Fitting an antibody to a DUF4926 domain

A site that combines nonpolar side chains with an acidic loop poses a chemical problem: a binder must cover the greasy surface without leaving polar groups buried and unpaired. The DUF4926 domain-containing protein from Pseudarthrobacter presented such a site to an antibody Fv. All structures and binding effects described here came from computation rather than measurement.

Target sequence: MSKPKPLAVFRDSEEHPMNEVLADFIGSVVTVTRKDGRRHWGLLRPEVLDDYEVVMPDTGAPLATFDRQEIVELAVWSEA

Starting design: VH: EVQLVESGGGLVQPGGSLRLSCAASGFTSRLGTTHWVRQAPGKGLEWVGWIYPYIGNTDYADSVKGRFTISADTSKNTAYLQMNSLRAEDTAVYYCARSYDYRFYWGQGTLVTVSS VL: DIQMTQSPSSLSASVGDRVTITCRASQDIREFVAWYQQKPGKAPKLLIYSASNLQSGVPSRFSGSGSGTDFTLTISSLQPEDFATYYCQQYYKLPLTFGQGTKVEIK

A model of the two together, with the target as the first chain:
Amino acid sequence: MSKPKPLAVFRDSEEHPMNEVLADFIGSVVTVTRKDGRRHWGLLRPEVLDDYEVVMPDTGAPLATFDRQEIVELAVWSEA
Amino acid sequence: EVQLVESGGGLVQPGGSLRLSCAASGFTSRLGTTHWVRQAPGKGLEWVGWIYPYIGNTDYADSVKGRFTISADTSKNTAYLQMNSLRAEDTAVYYCARSYDYRFYWGQGTLVTVSS
Amino acid sequence: DIQMTQSPSSLSASVGDRVTITCRASQDIREFVAWYQQKPGKAPKLLIYSASNLQSGVPSRFSGSGSGTDFTLTISSLQPEDFATYYCQQYYKLPLTFGQGTKVEIK
Repeated sequence: MSKPKPLAVFRDSEEHPMNEVLADFIGSVVTVTRKDGRRHWGLLRPEVLDDYEVVMPDTGAPLATFDRQEIVELAVWSEA
Repeated sequence: EVQLVESGGGLVQPGGSLRLSCAASGFTSRLGTTHWVRQAPGKGLEWVGWIYPYIGNTDYADSVKGRFTISADTSKNTAYLQMNSLRAEDTAVYYCARSYDYRFYWGQGTLVTVSS
Repeated sequence: DIQMTQSPSSLSASVGDRVTITCRASQDIREFVAWYQQKPGKAPKLLIYSASNLQSGVPSRFSGSGSGTDFTLTISSLQPEDFATYYCQQYYKLPLTFGQGTKVEIK
């Protein structure tokens, strides 16, 4: 199986605070990596109870929810 | 307008292999997921598996895990279903379906017959 | 896996009848249900998505309702071209699963 490359990868830092990076990519297909190493993928959008969710692209079916402070890495796979 | 066209179906002996293609046109973004769904003669619809091409993540129904592989070539807007170790119960019309704008669009299907 | 239980398995109806087909999910799937019409030798044709949204080009006599676990497809006045098999489909979780189908036949 080939390994496609993301359009961009961001790691939480003072230069790239994750709360700002996540907001910039609402509407994009992403992979997020939690501090505990778990990964989630999907279309990124805001969520009422948590900061964010990822959903199945184009259908909107839920895949995961998370707060911005749980995320240490964001890979971007699509434009918004 | 969006369109999906399946091809590659045919007659194959048990234990054989066959590769199906799903050619897409009119889809203008990286948002869609592509699914394979099959329908045995006179039966209902059964999900086979899916791919999101730009990450390469896949999953499969238990009935086909280890025998079927889904792949894609994004430069050709085409997804593939590689079917190995085919069994008579794999005989079906195979459809591809792609998510777009909160719904699924389907191709016309291609018939796979697994028979001695 | 989420099971979709469709009822009835078949029905006989006359042109002009109101037809109701139900689908029950084994767990809460919110509004993530689609309904399809399938005629022999043809691909499934989308009628309804997100439980109640009518697909472009589908006659307004078709409607869908429900959320959570109980969903309904209604044909308000059955036409000759509506004799077909109907399927519900959930897309809340993988694997995608389908009801067993409802065959609508001429009485």

Residues were numbered sequentially along each chain, not by an antibody convention. At the start, the first and second heavy-chain loops lay against target Trp41, Trp77 and their neighbours, while the first and third heavy-chain loops joined the light chain along the target loop from Met56 to Pro62. Each step modified the best design so far.

The first step put phenylalanine in place of heavy-chain Ile55, which packed against target Trp41 and Trp77. Predicted affinity fell. The variant had no reliable pose, leaving the cause unclear, though the larger side chain may have fitted poorly among the neighbours it had in this design.

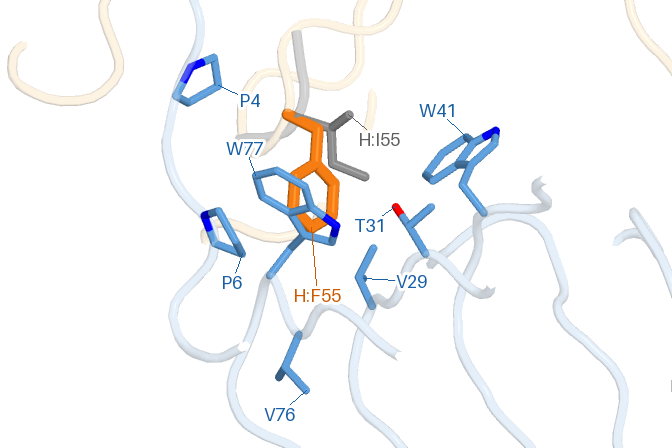
Phenylalanine in place of heavy-chain Ile55 near target Trp41 and Trp77, overlaid on the earlier pose, with the old side chain gray, the new one orange and target residues blue. The close-ups each come from a single predicted structure, whose polar contacts are dashed; the text follows the consensus of the predictions, so the two can differ.

The second step put threonine in place of heavy-chain Gly32, phenylalanine in place of heavy-chain Tyr52, glutamine in place of heavy-chain Arg103 and glycine in place of light-chain Tyr91. Gly32 had hydrogen-bonded through its backbone to target Asp58, which Arg103 only grazed; Tyr52 had rested on target Val29 and Trp41, and Tyr91 on target Thr59. The combination underperformed in silico. No dependable pose emerged, and no single substitution could be blamed.

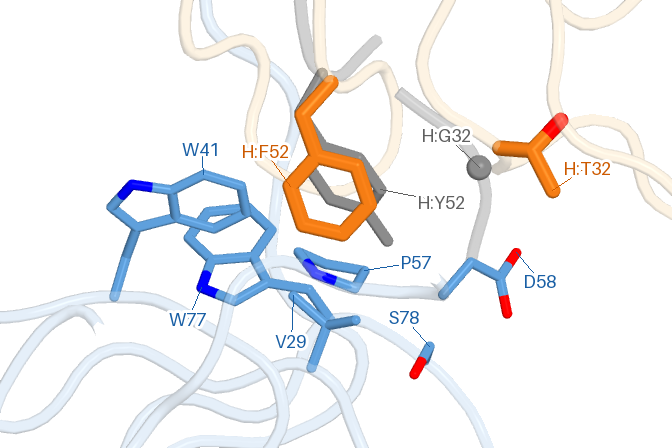
Heavy-chain Phe52 and Thr32 overlaid on the earlier pose, near target Val29, Trp41 and Asp58.

Next came isoleucine in place of heavy-chain Gly56, which brushed target Pro4, and leucine in place of light-chain Phe32, which covered target Gly60, Ala61 and Pro62. The result was a predicted loss, with an uncertain pose. Either crowding at the former glycine or removal of the flat ring could have been responsible.

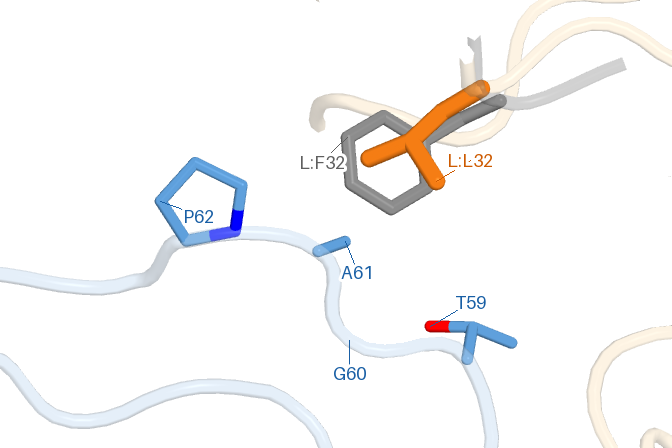
Leucine in place of light-chain Phe32, beside target Gly60, Ala61 and Pro62.

The fourth step changed only the heavy chain, with phenylalanine in place of both Tyr54 and Ile55, serine in place of Tyr100 and asparagine in place of Asp101. Tyr54 had lightly touched target Pro4 and Trp77, Ile55 had lain on target Trp41 and Trp77, and the other two had skimmed target Asp58. Predicted affinity was essentially unchanged, and the variant was set aside. Both new rings packed against target Pro4 and Trp77, with Phe55 also meeting Trp41, and heavy-chain Leu31 settled on target Pro57. Ser100 and Asn101 remained marginal. Extra packing thus brought no net benefit, perhaps because the other substitutions offset it.

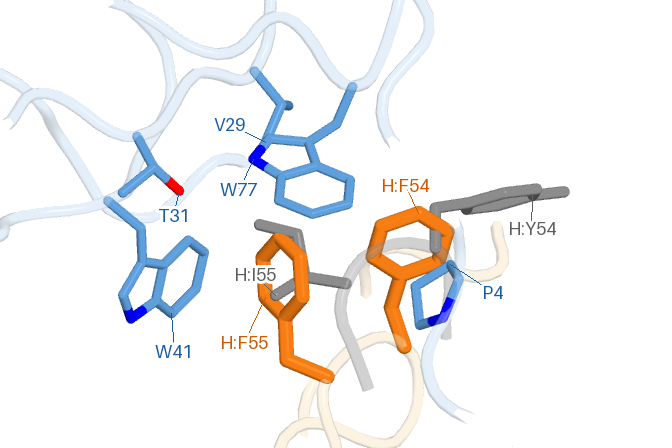
Heavy-chain Phe54 and Phe55 near target Pro4, Trp41 and Trp77.

The fifth step put asparagine in place of heavy-chain Tyr52, alanine in place of heavy-chain Ser99, lysine in place of heavy-chain Arg103 and asparagine in place of light-chain Arg30. Only Tyr52 had made substantial contact, with target Val29 and Trp41; the rest had skirted the target loop between Pro57 and Pro62. These substitutions were predicted to impair binding. The pose was unresolved, but a small polar amide was plausibly a poor cover for that nonpolar patch.

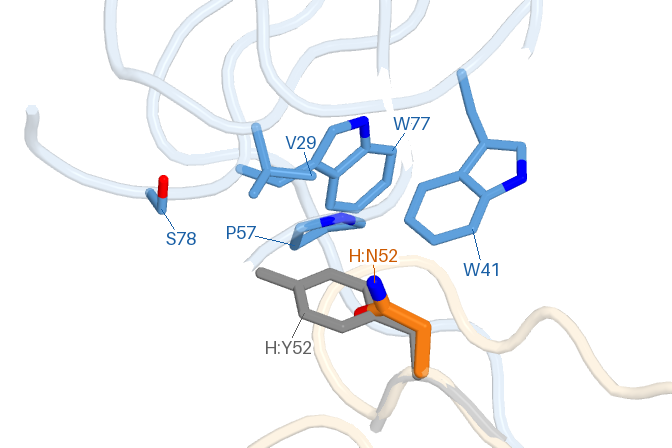
Asparagine in place of heavy-chain Tyr52, overlaid on the earlier pose near target Val29 and Trp41.

Isoleucine was then tried alone in place of light-chain Phe32, the ring over target Gly60, Ala61 and Pro62. Predicted affinity dropped, and the complex could not be modelled with confidence. Since isoleucine is also hydrophobic, shape probably mattered: a flat ring can lie along exposed backbone and proline more closely than a branched chain.

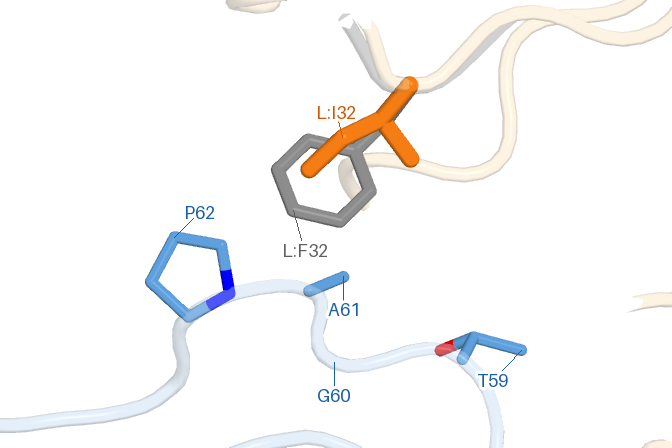
Isoleucine in place of light-chain Phe32, overlaid on the earlier pose beside target Gly60 to Pro62.

The seventh step put glycine in place of heavy-chain Trp50, which packed against target Trp41. It brought a predicted loss and no settled pose. Removing so large a side chain may have cost both surface contact and support for the surrounding antibody loops.

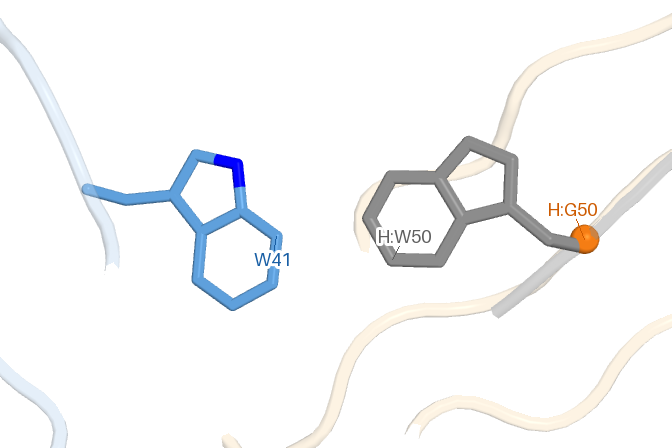
Glycine in place of heavy-chain Trp50, overlaid on the earlier pose beside target Trp41.

The eighth step combined arginine in place of heavy-chain Gly32, the backbone partner of target Asp58, with glycine in place of heavy-chain Ile55, which met target Trp41 and Trp77. This pair underperformed in silico and gave no trustworthy pose. Glycine would have left the tryptophans less covered, although the bulky arginine could also have contributed.

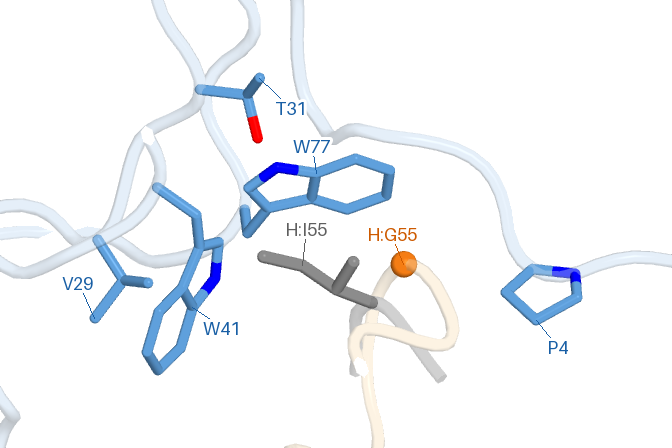
Glycine in place of heavy-chain Ile55, near target Trp41 and Trp77.

The ninth step put phenylalanine in place of heavy-chain Arg30 and serine in place of light-chain Phe32. The arginine had touched target Leu7 and Ser78 and hydrogen-bonded to the backbone of Trp77, while Phe32 had covered target Gly60 to Pro62. Predicted affinity fell, with the pose in doubt. A hydrogen-bonding side chain and a packing ring had gone together, so their costs could not be separated.

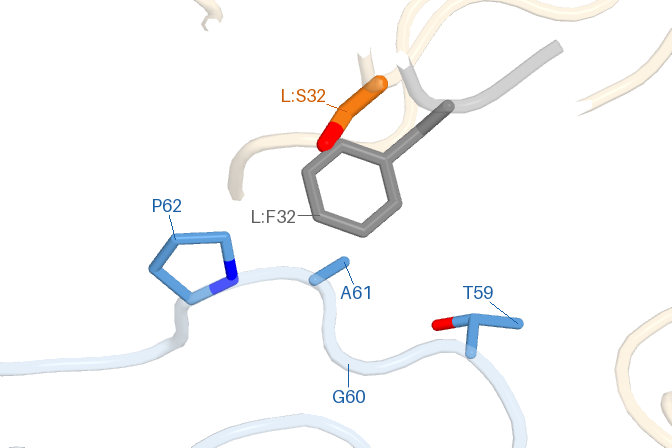
Serine in place of light-chain Phe32, beside target Gly60, Ala61 and Pro62.

The tenth step put phenylalanine in place of both heavy-chain Leu31 and heavy-chain Tyr52. Leu31 had loosely bordered a pocket including target Val29, Pro57 and Ser78, and Tyr52 had rested on target Val29 and Trp41. A predicted gain made this the best design so far. Phe31 packed against all three of those pocket residues, Phe52 added target Pro57 to its contacts, and heavy-chain Ser29 gained a hydrogen bond to target Asp58. Fuller packing and removal of a hydroxyl from nonpolar surroundings were both plausible causes, but neither was tested alone.

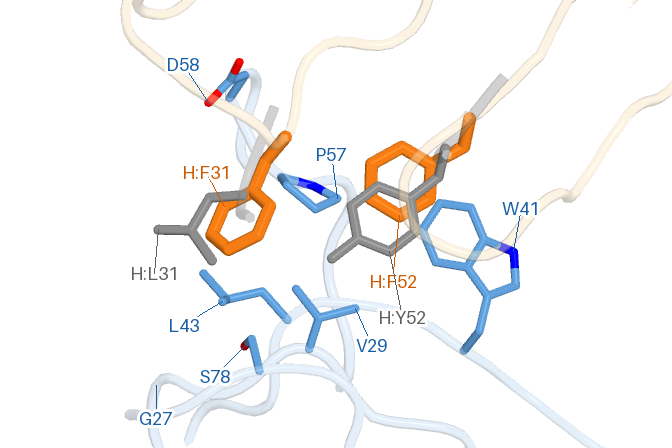
Heavy-chain Phe31 and Phe52 near target Val29, Trp41, Pro57 and Ser78.

On this new background came proline in place of heavy-chain Tyr54 and valine in place of heavy-chain Ile55. Tyr54 now packed against target Trp77 and Ser78 and hydrogen-bonded to the Trp77 backbone, while Ile55 still met both target tryptophans. The pair was predicted to impair binding. No firm pose was found; the smaller side chains probably covered less surface, and proline may have distorted the loop.

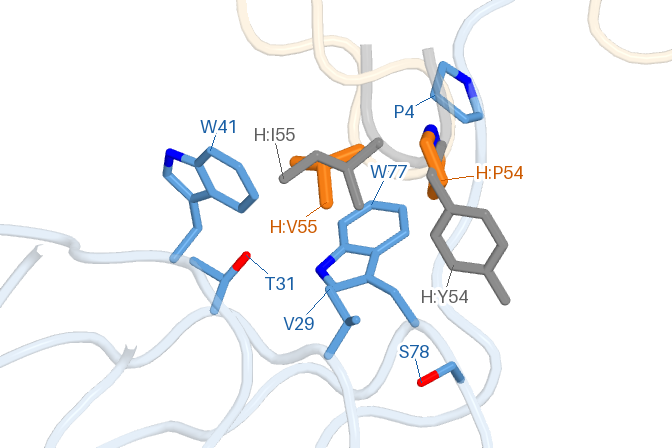
Heavy-chain Pro54 and Val55 near target Trp41, Trp77 and Ser78.

The twelfth step again put phenylalanine alone in place of heavy-chain Ile55, against target Trp41 and Trp77. Predicted affinity rose, and the substitution was kept. Phe55 retained both contacts and reached target Pro4. Heavy-chain Tyr54 also reached Pro4, giving up its hydrogen bond and its contact with target Ser78; heavy-chain Thr33 met target Met56, and heavy-chain Trp50 left target Trp41. The same substitution had produced a predicted loss in the first step, so heavy-chain Phe31 and Phe52 had apparently created a setting that suited the ring.

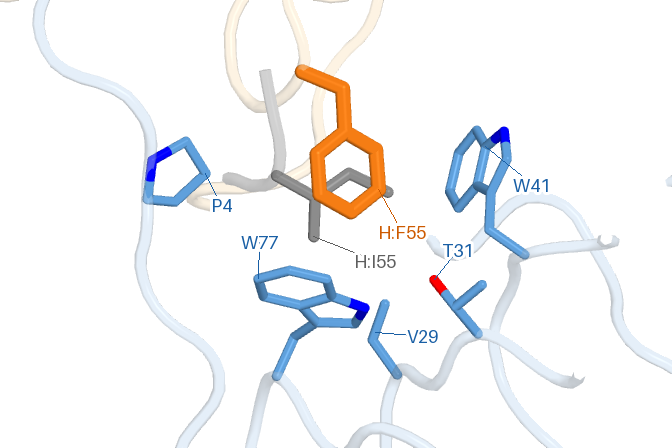
Phenylalanine in place of heavy-chain Ile55, near target Pro4, Trp41 and Trp77.

The thirteenth step put tryptophan in place of light-chain Phe32, over target Gly60 to Pro62, and asparagine in place of light-chain Tyr91, against target Thr59. A large predicted loss followed, without a credible pose. Tryptophan may have been too bulky, or asparagine too small and polar to cover the threonine.

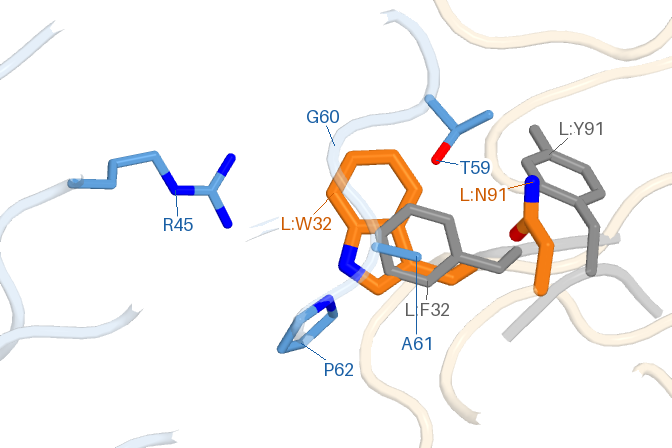
Light-chain Trp32 and Asn91 beside target Thr59 to Pro62.

Leucine was next placed alone in place of heavy-chain Arg103, which had only glancing contact with target Asp58. Predicted affinity fell sharply. Leucine remained just as peripheral, but the hydrogen bonds to target Asp58 shifted from heavy-chain Ser29 and Gly32 to heavy-chain Thr33 and Ser99, and Thr33 left target Met56. These contacts did not readily explain so large an effect. The arginine may have shaped its loop or supplied favourable charge near the aspartate.

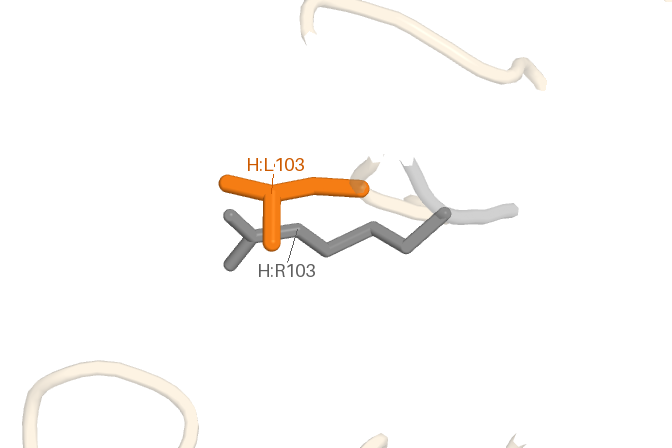
Leucine in place of heavy-chain Arg103, with no target residue close enough to be drawn.

The fifteenth step altered the heavy chain with tyrosine in place of Arg30, Phe52 and Phe104, and arginine in place of Phe31. Arg30 had by then only brushed target Trp77 and Ser78; Phe31 had packed against target Val29, Pro57 and Ser78, Phe52 against target Trp41, and Phe104 against target Thr59. The variant underperformed badly in silico, and its pose was indeterminate. Placing a charge in the largely nonpolar pocket was one likely cost, though it was not isolated.

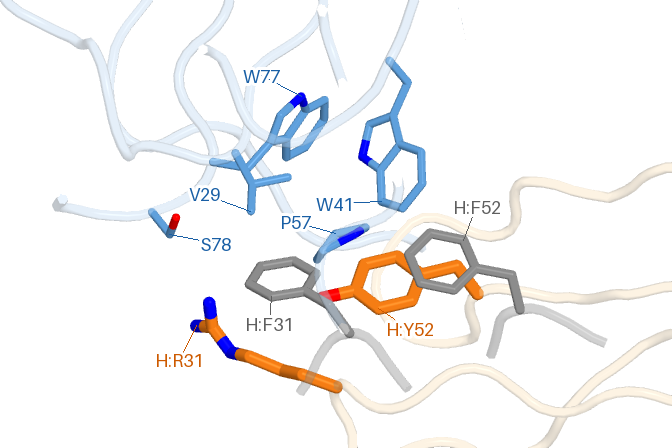
Heavy-chain Arg31 and Tyr52 near target Val29, Trp41 and Pro57.

The sixteenth step put threonine in place of heavy-chain Gly32, glycine in place of heavy-chain Thr33, phenylalanine in place of heavy-chain Tyr54 and alanine in place of light-chain Lys93. Gly32 had hydrogen-bonded to target Asp58, Thr33 had touched target Met56, Tyr54 had lain on target Pro4 and Trp77, and Lys93 had made no lasting contact. The predicted gain was large, and all four were carried forward.

Gly33 took over the backbone hydrogen bond to target Asp58, which Thr32 only grazed. Phe54 kept the tyrosine's packing, and Ala93 stayed clear of the target. Elsewhere in the heavy chain, Arg30 regained its bond to the target Trp77 backbone, Phe31 reached that tryptophan and Phe52 reached target Met56, while Ser29, Trp50 and Phe55 lost contacts. Removing the Thr33 side chain may have let the target loop sit closer, but the credit belonged to the set.

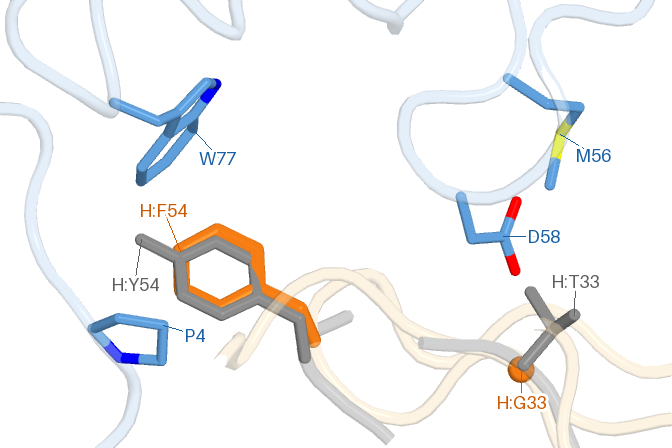
Heavy-chain Phe54 and Gly33 with target Pro4, Met56, Asp58 and Trp77.

The seventeenth step gave the heavy chain glutamate in place of Thr32, glycine in place of Phe52, histidine in place of Phe55 and arginine in place of Tyr102. Thr32 had bordered target Asp58, and the two phenylalanines had together covered target Val29, Trp41, Met56, Pro57 and Trp77. Tyr102 had formed a backbone-to-backbone hydrogen bond with target Asp58 and packed against Thr59 and Gly60. Predicted affinity fell steeply, and no convincing pose remained. Lost nonpolar cover and repulsion between glutamate and the aspartate could both have contributed.

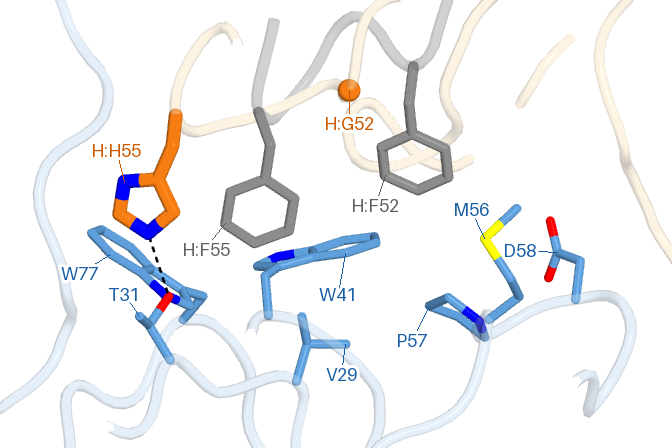
Heavy-chain His55 and Gly52 near target Val29, Trp41, Met56 and Trp77.

The eighteenth step put leucine alone in place of heavy-chain Tyr102, the partner of target Asp58, Thr59 and Gly60. Predicted affinity held about level, and tyrosine was retained. Leucine preserved the backbone hydrogen bond and the packing on Thr59, although contact with Gly60 lapsed, as did the bond from heavy-chain Arg30 to target Trp77. The position therefore seemed not to need an aromatic ring.

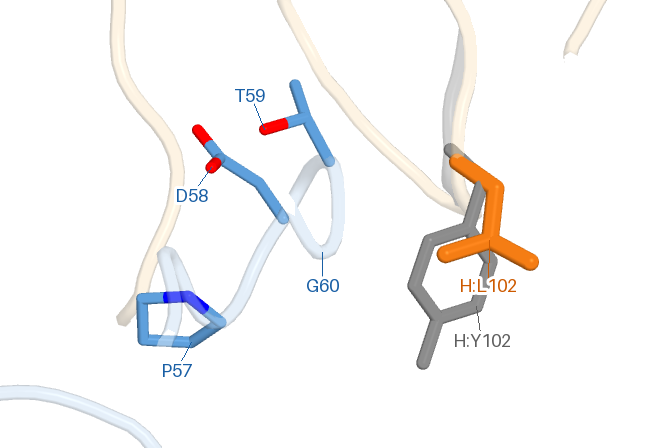
Leucine in place of heavy-chain Tyr102, beside target Asp58, Thr59 and Gly60.

The best design overall was that of the sixteenth step, which had a confidently modelled interface and far outperformed the start in silico. It carried heavy-chain Phe31, Thr32, Gly33, Phe52, Phe54 and Phe55, with light-chain Ala93.

Final design: VH: EVQLVESGGGLVQPGGSLRLSCAASGFTSRFTGTHWVRQAPGKGLEWVGWIFPFFGNTDYADSVKGRFTISADTSKNTAYLQMNSLRAEDTAVYYCARSYDYRFYWGQGTLVTVSS VL: DIQMTQSPSSLSASVGDRVTITCRASQDIREFVAWYQQKPGKAPKLLIYSASNLQSGVPSRFSGSGSGTDFTLTISSLQPEDFATYYCQQYYALPLTFGQGTKVEIK

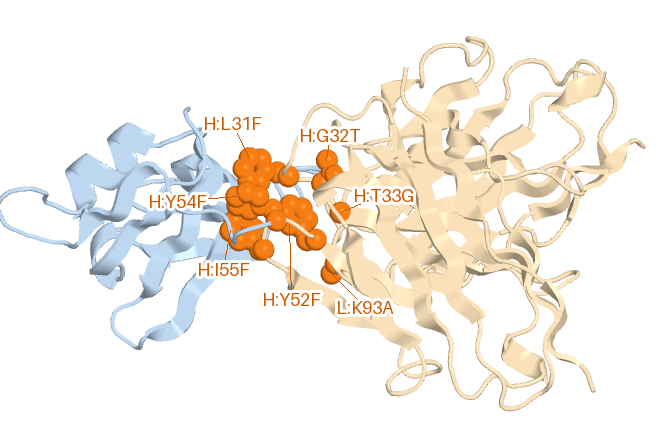
The whole final complex, with the target pale blue, the binder pale orange and side chains that differ from the start as orange spheres.

The predictions favoured a cluster of phenylalanines at heavy-chain positions 31, 52, 54 and 55 over target Pro4, Val29, Trp41, Met56, Pro57 and Trp77, with the benefit at position 55 depending on its neighbours. Polar partners completed the modelled interface: the backbones of heavy-chain Gly33 and Tyr102, together with heavy-chain Ser99, bonded to target Asp58, while heavy-chain Asn57 and Arg30 bonded to target Trp41 and Trp77, respectively. Along target Thr59 to Pro62, the predictions favoured keeping light-chain Phe32, supported by light-chain Tyr91 and Tyr92, whereas heavy-chain position 102 tolerated leucine. They argued against a branched side chain at light-chain position 32, against removing the bulk of heavy-chain Trp50 or putting leucine in place of heavy-chain Arg103, and, from combined substitutions only, against small, polar or charged residues within the aromatic cluster.